# An antibody Fv against a Mucilaginibacter HTH HARE-type domain

The target, an HTH HARE-type domain-containing protein from Mucilaginibacter, or one domain of it: MTHEQVIATLKTIADTGKPAGISKEDLQSLRGYNLIAPAEDEKTKAPGFALTKKGRVMLKANSK

The starting Fv: VH: EVQLVQSGAEVKKPGESLRISCKGSGYTFTDHFITWVRQMPGKGLEWMGRIFPGSGSTNYSPSFQGHVTISADKSISTAYLQWSSLKASDTAMYYCARLDLFTREVKEYWGQGTLVTVSS VL: DIQMTQSPSSLSASVGDRVTITCRASQSDDIVVNWYQQKPGKAPKLLIYADDTLLSGVPSRFSGSGSGTDFTLTISSLQPEDFATYYCQQNGLSPTSTFGQGTKVEIK

The two are predicted to dock like this:
């Protein structure tokens, strides 16, 4: 993944809690780097992902 | 039940080729990285490289780049570690491992190891 | 390439002792560290994931901490089954990983 792809992916997960359109290889890489963690969507109770503290810091540092 | 089963011990001479295997079962083989780890006798763990069998994508430690080849055959759920020309310094235990990151609880699975002995 | 230096290389301790093992990364602020236990003749066992997350089934006497380049594994009260070799492993922005050289914990 490029840096831009990482940031776009983090934003999608932050906004939706879902890994939509993101490969399992890329999700595993983000998880291994501790940018995301498995989480349950509070509204729908569906399995998904949330940003970790590190993921939130990285997204914020790269937001416009 | 998730299992990683490795091929048996090998006794080889320097200059010979070798391919060892790691067969995954009890999970979707194409969905997880397989990592290879070397442990020389009496020494520590060394991260060699990984493969994502679904894409065939590989990443190697600089120490092993060009010295080994990592591959997979998804039709038989098997990953491979291969040398074209063994050295005595390749004598070691070789493990395959898989980390499950898609469950709430992180889990890791290791093969039983393959002992490779390279001597004249 | 990131090097991980563990300290100490070995230690002797008694049951009940507090044990502290450290790893230092050679550079980079954007890594996480996993901790492994290995007993003779066995495959390594993951204890702690991503600095401080304890795996299920691992006793609560194990804890991890650290950030930046300095990371620590602590065993609050050493038990007989804890005599083993411990390894740190870094993951980072690079798709590759590195183990530390290991710390052997022996009975005193």
């Amino acid at each position: 993944m490029t840096h831009e792809q990482v940031i776009a992916t983090l934003k999608t997960i932050a906004d939706t809690g879902k890994p939509a359109g993101i490969s399992k290889e890329d999700l595993q890489s983000l998880r291994g780097y501790n940018l995301i963690a498995p989480a349950e969507d509070e509204k729908t109770k569906a399995p998904g992902f949330a940003l970790t503290k590190k993921g939130r810091v990285m997204l914020k540092a790269n937001s416009k | 039940e998730v299992q990683l089963v490795q091929s048996g011990a090998e006794v080889k001479k320097p200059g010979e080729s070798l391919r060892i295997s790691c067969k995954g079962s009890g999970y979707t083989f194409t969905d997880h990285f397989i990592t290879w780890v070397r442990q020389m006798p009496g020494k520590g763990l060394e991260w060699m490289g990984r493969i994502f069998p679904g894409s065939g994508s590989t990443n190697y430690s600089p120490s092993f780049q060009g010295h080994v080849t990592i591959s997979a055959d998804k039709s038989i759920s098997t990953a491979y570690l291969q040398w074209s020309s063994l050295k005595a310094s390749d004598t070691a235990m070789y493990y395959c491992a898989r980390l499950d990151l898609f469950t709430r609880e992180v889990k890791e699975y290791w093969g039983q190891g393959t002992l490779v002995t390279v001597s004249s | 390439d990131i090097q991980m230096t563990q300290s100490p290389s070995s230690l002797s301790a008694s049951v009940g002792d507090r044990v502290t093992i450290t790893c230092r990364a050679s550079q980079s602020d954007d890594i996480v560290v996993n901790w492994y236990q290995q007993k003779p003749g066995k495959a390594p066992k993951l204890l702690i994931y991503a600095d401080d997350t304890l795996l299920s089934g691992v006793p609560s006497r194990f804890s991890g901490s650290g950030s930046g380049t300095d990371f620590t594994l602590t065993i609050s009260s050493l038990q007989p089954e804890d005599f083993a070799t411990y390894y740190c492993q870094q993951n980072g922005l690079s798709p590759t990983s590195t183990f530390g050289q290991g710390t052997k914990v022996e009975i005193k």

The site centres on a largely helical stretch of the target from Lys24 to Tyr33, with Asn34, Pro38, Phe49 and Lys54 nearby. Binder residues are marked heavy or light and numbered sequentially along each chain; unmarked residues are the target's.

Every structure and outcome here is computed, and none is measured at the bench. Each candidate is built on, and compared with, the best design so far, which I call the template.

## Tyr33, Glu25 and Pro38

The first candidate is light p.Gly92Asp, in CDR-L3, where the glycine only grazes Tyr33. Predicted binding is essentially unaffected. The aspartate rests against the tyrosine, but a carboxylate presumably gains little from a neutral ring. The template stays.

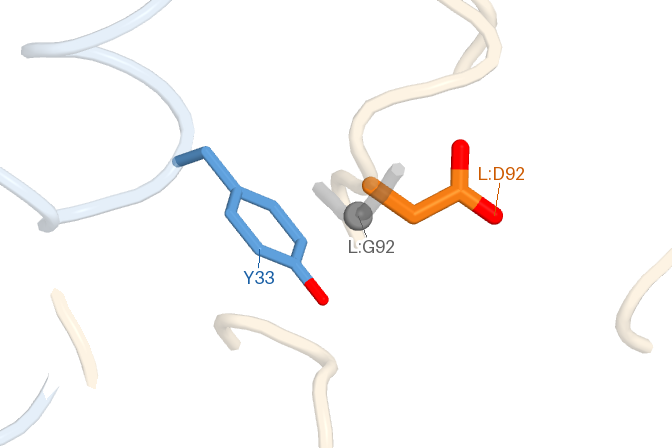
Light p.Gly92Asp beside Tyr33, with the old side chain gray, the new one orange and target residues blue. Dashes in these pictures mark polar contacts in a single prediction; the text follows the consensus of the predictions, so the two can differ.

Heavy p.Ser55Tyr replaces a CDR-H2 serine that hydrogen-bonds to Glu25. This candidate falls far below the template in predicted binding and is dropped. The model cannot place it with confidence. Tyrosine has a hydroxyl too, but its ring probably carries that group too far out and crowds the site.

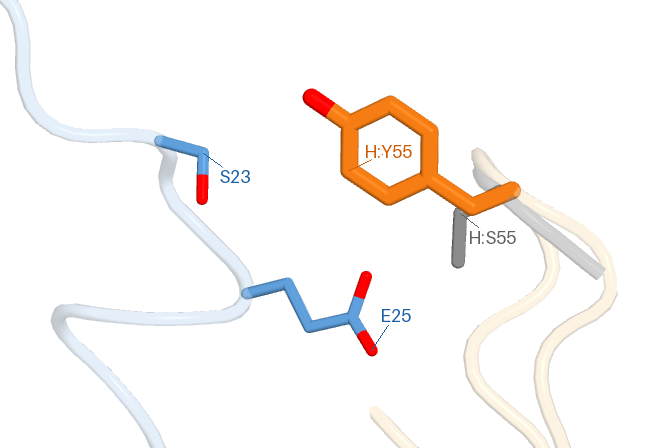
Heavy p.Ser55Tyr laid onto the template's pose, near Ser23 and Glu25.

Light p.Gly92Asn returns to the glycine at the edge of Tyr33. The swap is expected to leave the Fv about as able to bind, and is not kept. The asparagine makes a backbone hydrogen bond to Tyr33, while light Asp30 loses both its bond and its packing there. The changes may simply cancel.

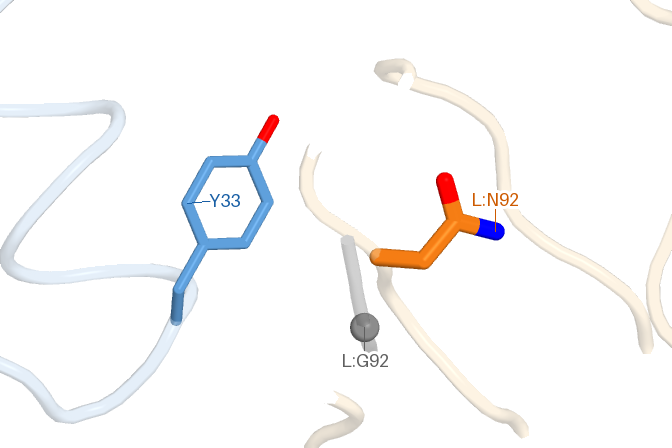
Light p.Gly92Asn next to Tyr33.

Heavy p.Thr103Asn alters a CDR-H3 threonine that just reaches Pro38. It is likely a wash, and the template stands. The asparagine brushes Arg31 and Pro38, and heavy Leu99 gains a backbone hydrogen bond to Gln28. The side chain seems too peripheral for this exchange to matter.

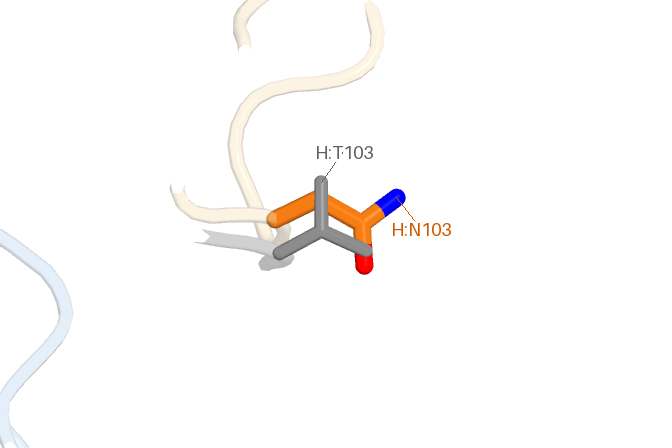
Heavy p.Thr103Asn, with no target residue close enough to be drawn.

## The heavy-chain loops over Lys24, Glu25 and Gln28

Heavy p.Phe52Asn removes a CDR-H2 ring that lies against Lys24 and Glu25. Predicted binding is greatly diminished, so the phenylalanine stays. No reliable pose emerges. Both target residues have aliphatic stems beneath their charged tips, and a small amide probably cannot cover them as the ring does.

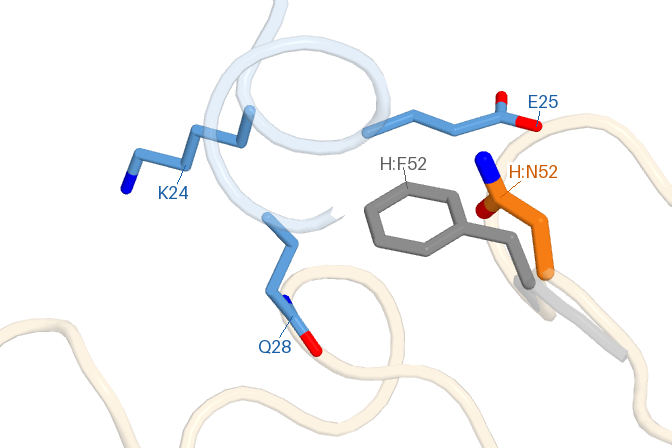
Heavy p.Phe52Asn laid onto the template's pose, with Lys24, Glu25 and Gln28.

Next comes heavy p.Ser57Arg + p.Arg104Pro. The CDR-H2 serine hydrogen-bonds to Glu25, and the CDR-H3 arginine skims Pro38, Ala39 and Glu40. This candidate outperforms the template in predicted binding and replaces it, with both swaps carried forward.

Heavy Arg57 packs along Glu25 and forms a salt bridge with it, while heavy Pro104 lightly touches Arg31 and Pro38. The charge pair is an attractive explanation, but proline could also stiffen the loop or remove a positive charge near Arg31. Neither swap is tested alone, so the credit cannot be assigned.

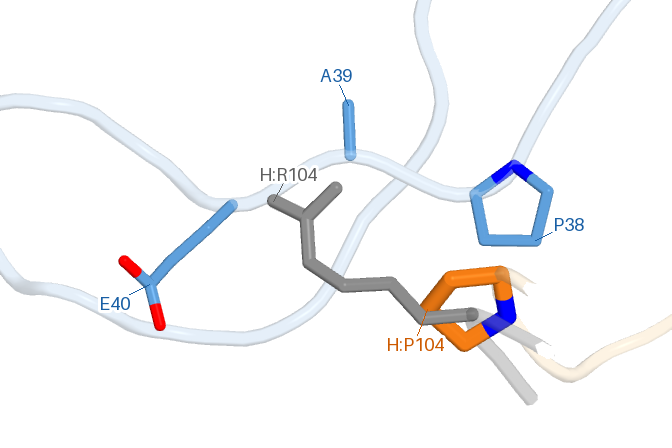
Heavy p.Arg104Pro with Pro38, Ala39 and Glu40.

Heavy p.Phe33Lys changes a CDR-H1 residue that packs against Glu25 and Gln28 and makes a backbone hydrogen bond to the latter. The Fv is predicted to be far less able to bind, and the swap is discarded. Its placement becomes uncertain. Lysine might pair with Glu25 in principle, but that apparently cannot replace a broad, flat packing surface.

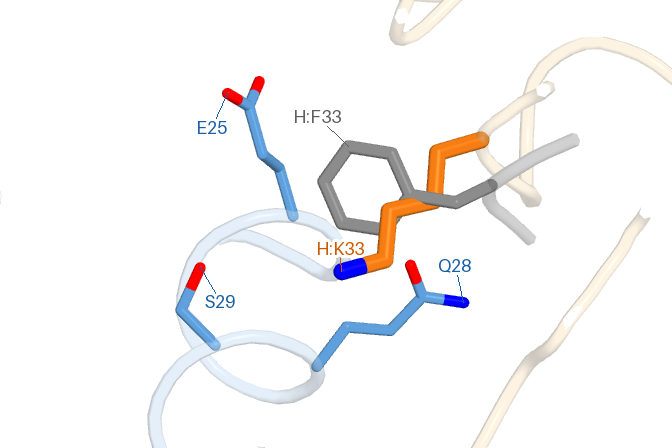
Heavy p.Phe33Lys with Glu25, Gln28 and Ser29.

Heavy p.Asp31Gly, also in CDR-H1, takes away an aspartate that packs against Lys24, forms a salt bridge with it and makes a backbone hydrogen bond to Gln28. This is likely a large setback, and is not kept. The model finds no convincing pose. Glycine offers neither charge nor side-chain packing, and may also loosen the loop.

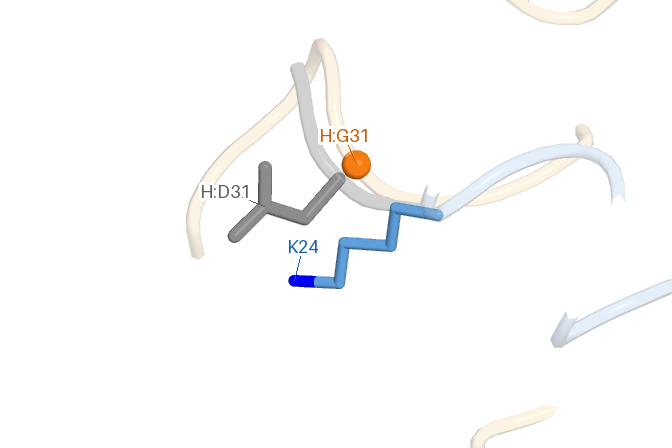
Heavy p.Asp31Gly opposite Lys24.

## CDR-L1 beside Tyr33 and Lys54

Light p.Asp30Glu lengthens an acid that, in the current template, hydrogen-bonds to Tyr33 through both backbone and side chain and pairs with Lys54. Modelled binding hardly changes, so the aspartate remains. Glutamate keeps the backbone bond and packs against Tyr33, but loses the side-chain bond and the salt bridge. Either the packing compensates or those polar contacts are worth little.

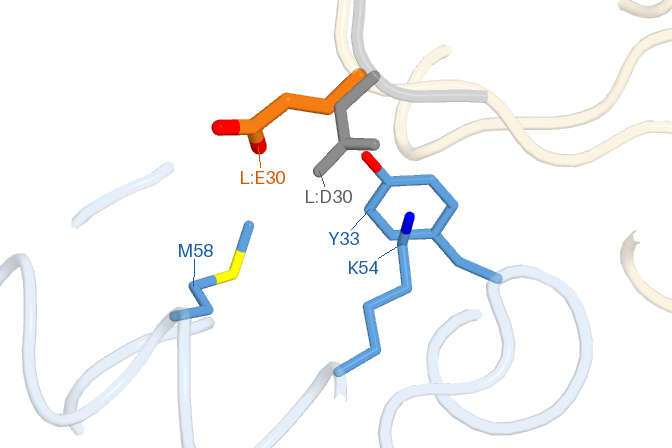
Light p.Asp30Glu with Tyr33, Lys54 and Met58.

Next door, light p.Ile31Met replaces a residue in glancing contact with Tyr33 and Lys54. This candidate roughly matches the template in predicted binding and is set aside. Methionine makes a backbone hydrogen bond to Tyr33 but adds no real side-chain packing, which may be why little changes.

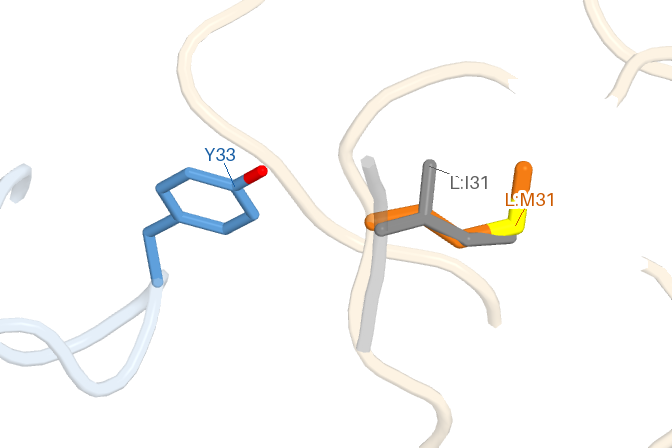
Light p.Ile31Met near Tyr33.

## Opposite Lys24

Heavy p.Asp31Asn keeps the shape of the aspartate that contacts Lys24 and Gln28 but removes its charge. The Fv is expected to be less able to bind, and the template stays. Asparagine still packs against Lys24, but the salt bridge and the backbone bond to Gln28 are gone, as is a hydrogen bond from light Asp30 to Tyr33. Shape alone seems insufficient.

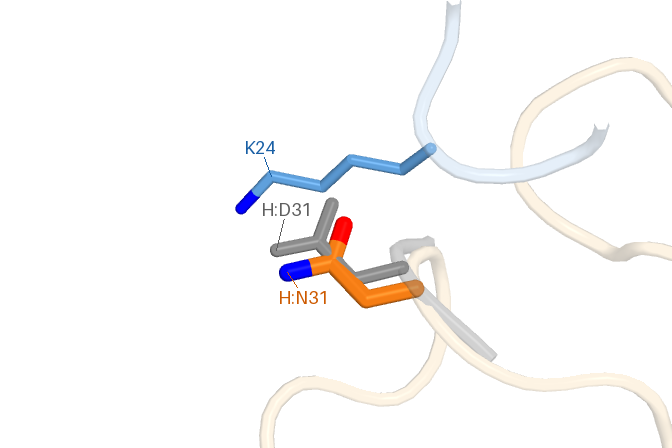
Heavy p.Asp31Asn facing Lys24.

Heavy p.Asp31Glu instead keeps the charge facing Lys24 and adds a methylene. It is likely a setback, and is dropped. The packing and salt bridge survive, but the bond to Gln28 does not. Light Asp30 also loses its hydrogen bonds to Tyr33, while light Leu93 gains one through the backbone.

All three replacements at heavy position 31 fare worse than aspartate in the predictions. I infer that charge and short reach matter together, perhaps by setting the loop at the proper distance from Gln28.

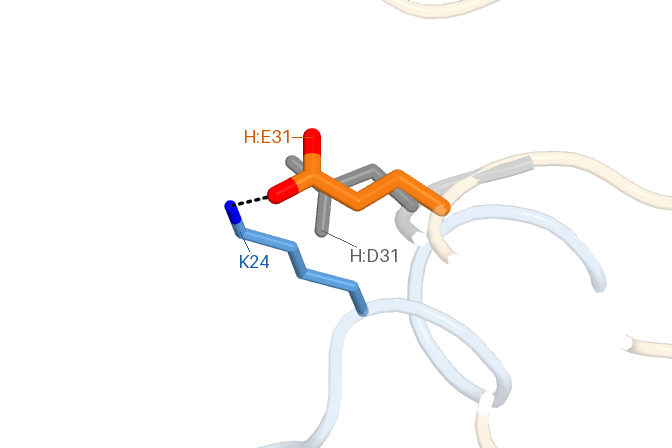
Heavy p.Asp31Glu facing Lys24.

Heavy p.Phe52Met exchanges the ring over Lys24 and Glu25 for a flexible hydrophobic chain. Predicted binding is sharply diminished, and the swap is rejected. As with asparagine, no dependable pose appears. Hydrophobicity alone seems inadequate, which points to the ring's size and rigidity.

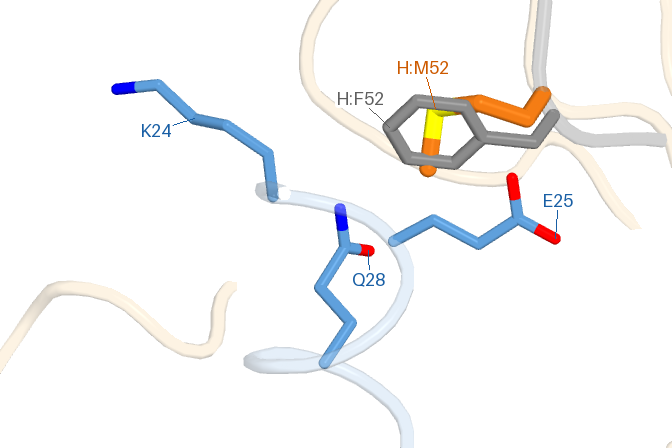
Heavy p.Phe52Met with Lys24, Glu25 and Gln28.

## Along the helix from Glu25 to Gly32

Heavy p.Ser55Val + light p.Tyr49Leu removes two hydroxyls. The serine bonds to Glu25, and the framework tyrosine to the backbone of Arg31 and Gly32. This candidate falls well short of the template in predicted binding, and neither swap is kept. It cannot be confidently placed. Neither new side chain can hydrogen-bond, and the valine result would fit a need for something small and polar at heavy position 55, but either swap could be responsible.

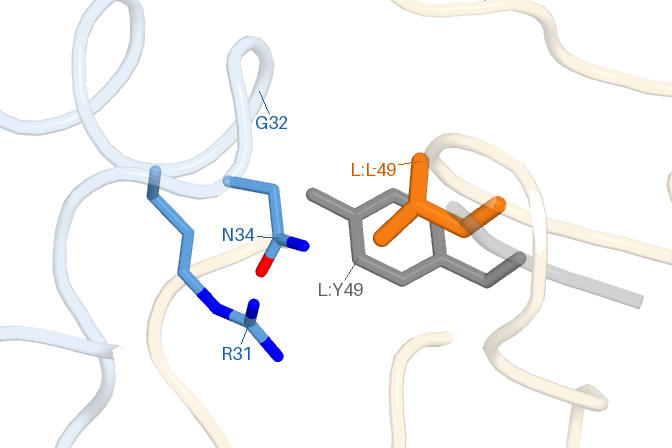
Light p.Tyr49Leu with Arg31, Gly32 and Asn34.

Light p.Tyr49Gln changes only the tyrosine that bonds to the Arg31 and Gly32 backbone. The Fv is predicted to be better able to bind, and this candidate becomes the template. Glutamine makes only faint contact with those residues, so the contacts do not explain the gain. They do suggest that the tyrosine's hydrogen bonds are dispensable.

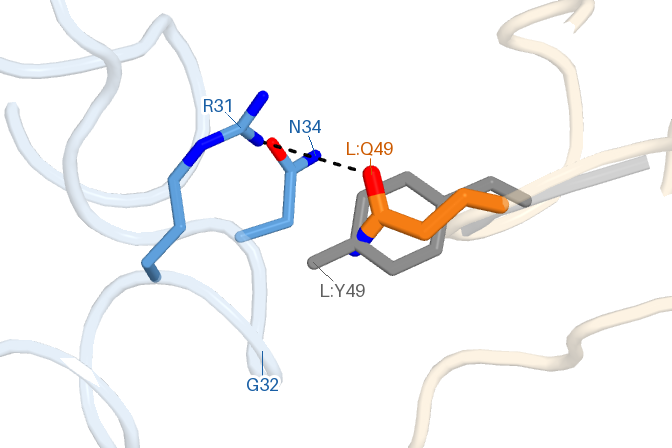
Light p.Tyr49Gln with Arg31, Gly32 and Asn34.

Heavy p.Phe102Leu trims a CDR-H3 residue packed against Lys24, Leu27, Gln28 and Phe49. It is likely an improvement, and is carried into the template. Leucine gives up Phe49 but holds the rest. Heavy His32 now hydrogen-bonds to Gln28, and heavy Thr103 and Pro104 make backbone bonds to Arg31.

On the light chain, Asp30 loses a bond to Tyr33 and Val32 loses its packing against Lys54. The smaller side chain may let the heavy loops settle closer to the helix, outweighing those losses.

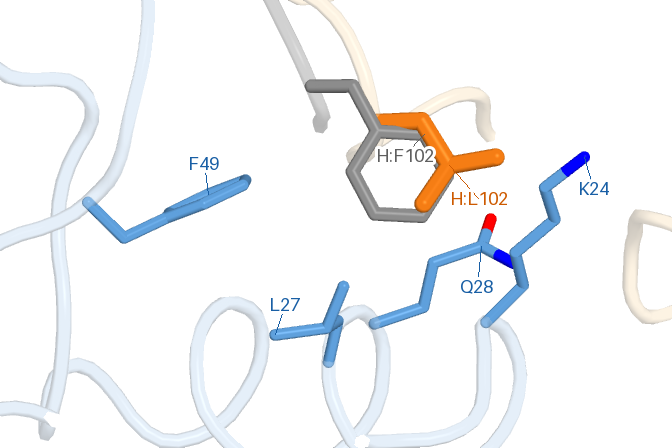
Heavy p.Phe102Leu with Lys24, Leu27, Gln28 and Phe49.

Heavy p.Phe52Lys + p.Leu101Met changes the ring over Lys24 and Glu25 together with a CDR-H3 leucine that packs against Gln28 and Arg31 and makes a backbone bond to Arg31. Predicted binding is greatly diminished, and the template stays. The Fv adopts a different pose, with heavy Lys52 pairing with Glu4 and heavy Met101 grazing Val57 and Met58. Losing the ring fits the earlier results at that position, though the methionine may contribute.

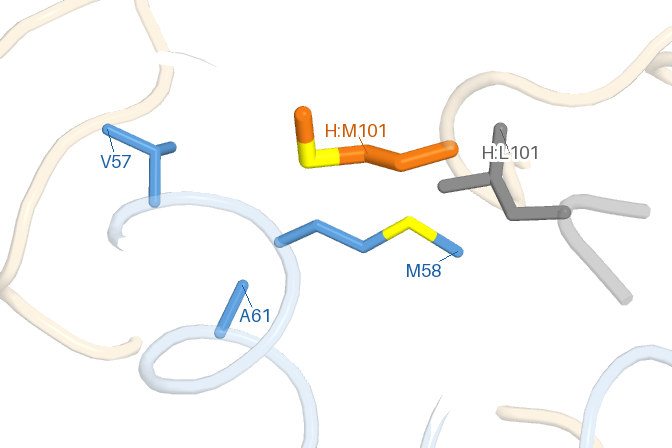
Heavy p.Leu101Met near Val57, Met58 and Ala61, with the template laid onto the new pose.

## The whole interface

The best design carries heavy p.Ser57Arg + p.Phe102Leu + p.Arg104Pro and light p.Tyr49Gln. It is predicted to bind far better than the starting Fv, though the modelled interface is only moderately confident.

Its sequence: VH: EVQLVQSGAEVKKPGESLRISCKGSGYTFTDHFITWVRQMPGKGLEWMGRIFPGSGRTNYSPSFQGHVTISADKSISTAYLQWSSLKASDTAMYYCARLDLLTPEVKEYWGQGTLVTVSS VL: DIQMTQSPSSLSASVGDRVTITCRASQSDDIVVNWYQQKPGKAPKLLIQADDTLLSGVPSRFSGSGSGTDFTLTISSLQPEDFATYYCQQNGLSPTSTFGQGTKVEIK

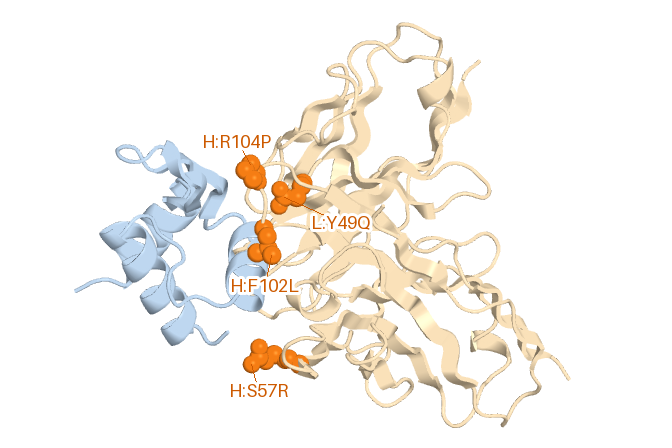
The final complex, with the target pale blue, the binder pale orange and side chains that differ from the start as orange spheres.

The predictions favor a heavy chain fitted closely around Lys24, Glu25 and Gln28. They call for a short acid at heavy position 31, phenylalanine rings at heavy 33 and 52, and probably a small hydrogen-bond donor at heavy 55. Arginine at heavy 57 and proline at heavy 104 are favored as a pair. At heavy 102, leucine is preferred to phenylalanine, with the surrounding CDR-H3 backbone bonding to Arg31.

The light chain covers Tyr33 and appears more forgiving, with the swaps tried at light 30, 31 and 92 making little predicted difference. At light 49, glutamine is preferred to tyrosine for reasons that remain unclear.

The changes to avoid, on these predictions, are removing either ring at heavy 33 or 52, neutralizing or lengthening heavy Asp31, and adding bulk at heavy 55.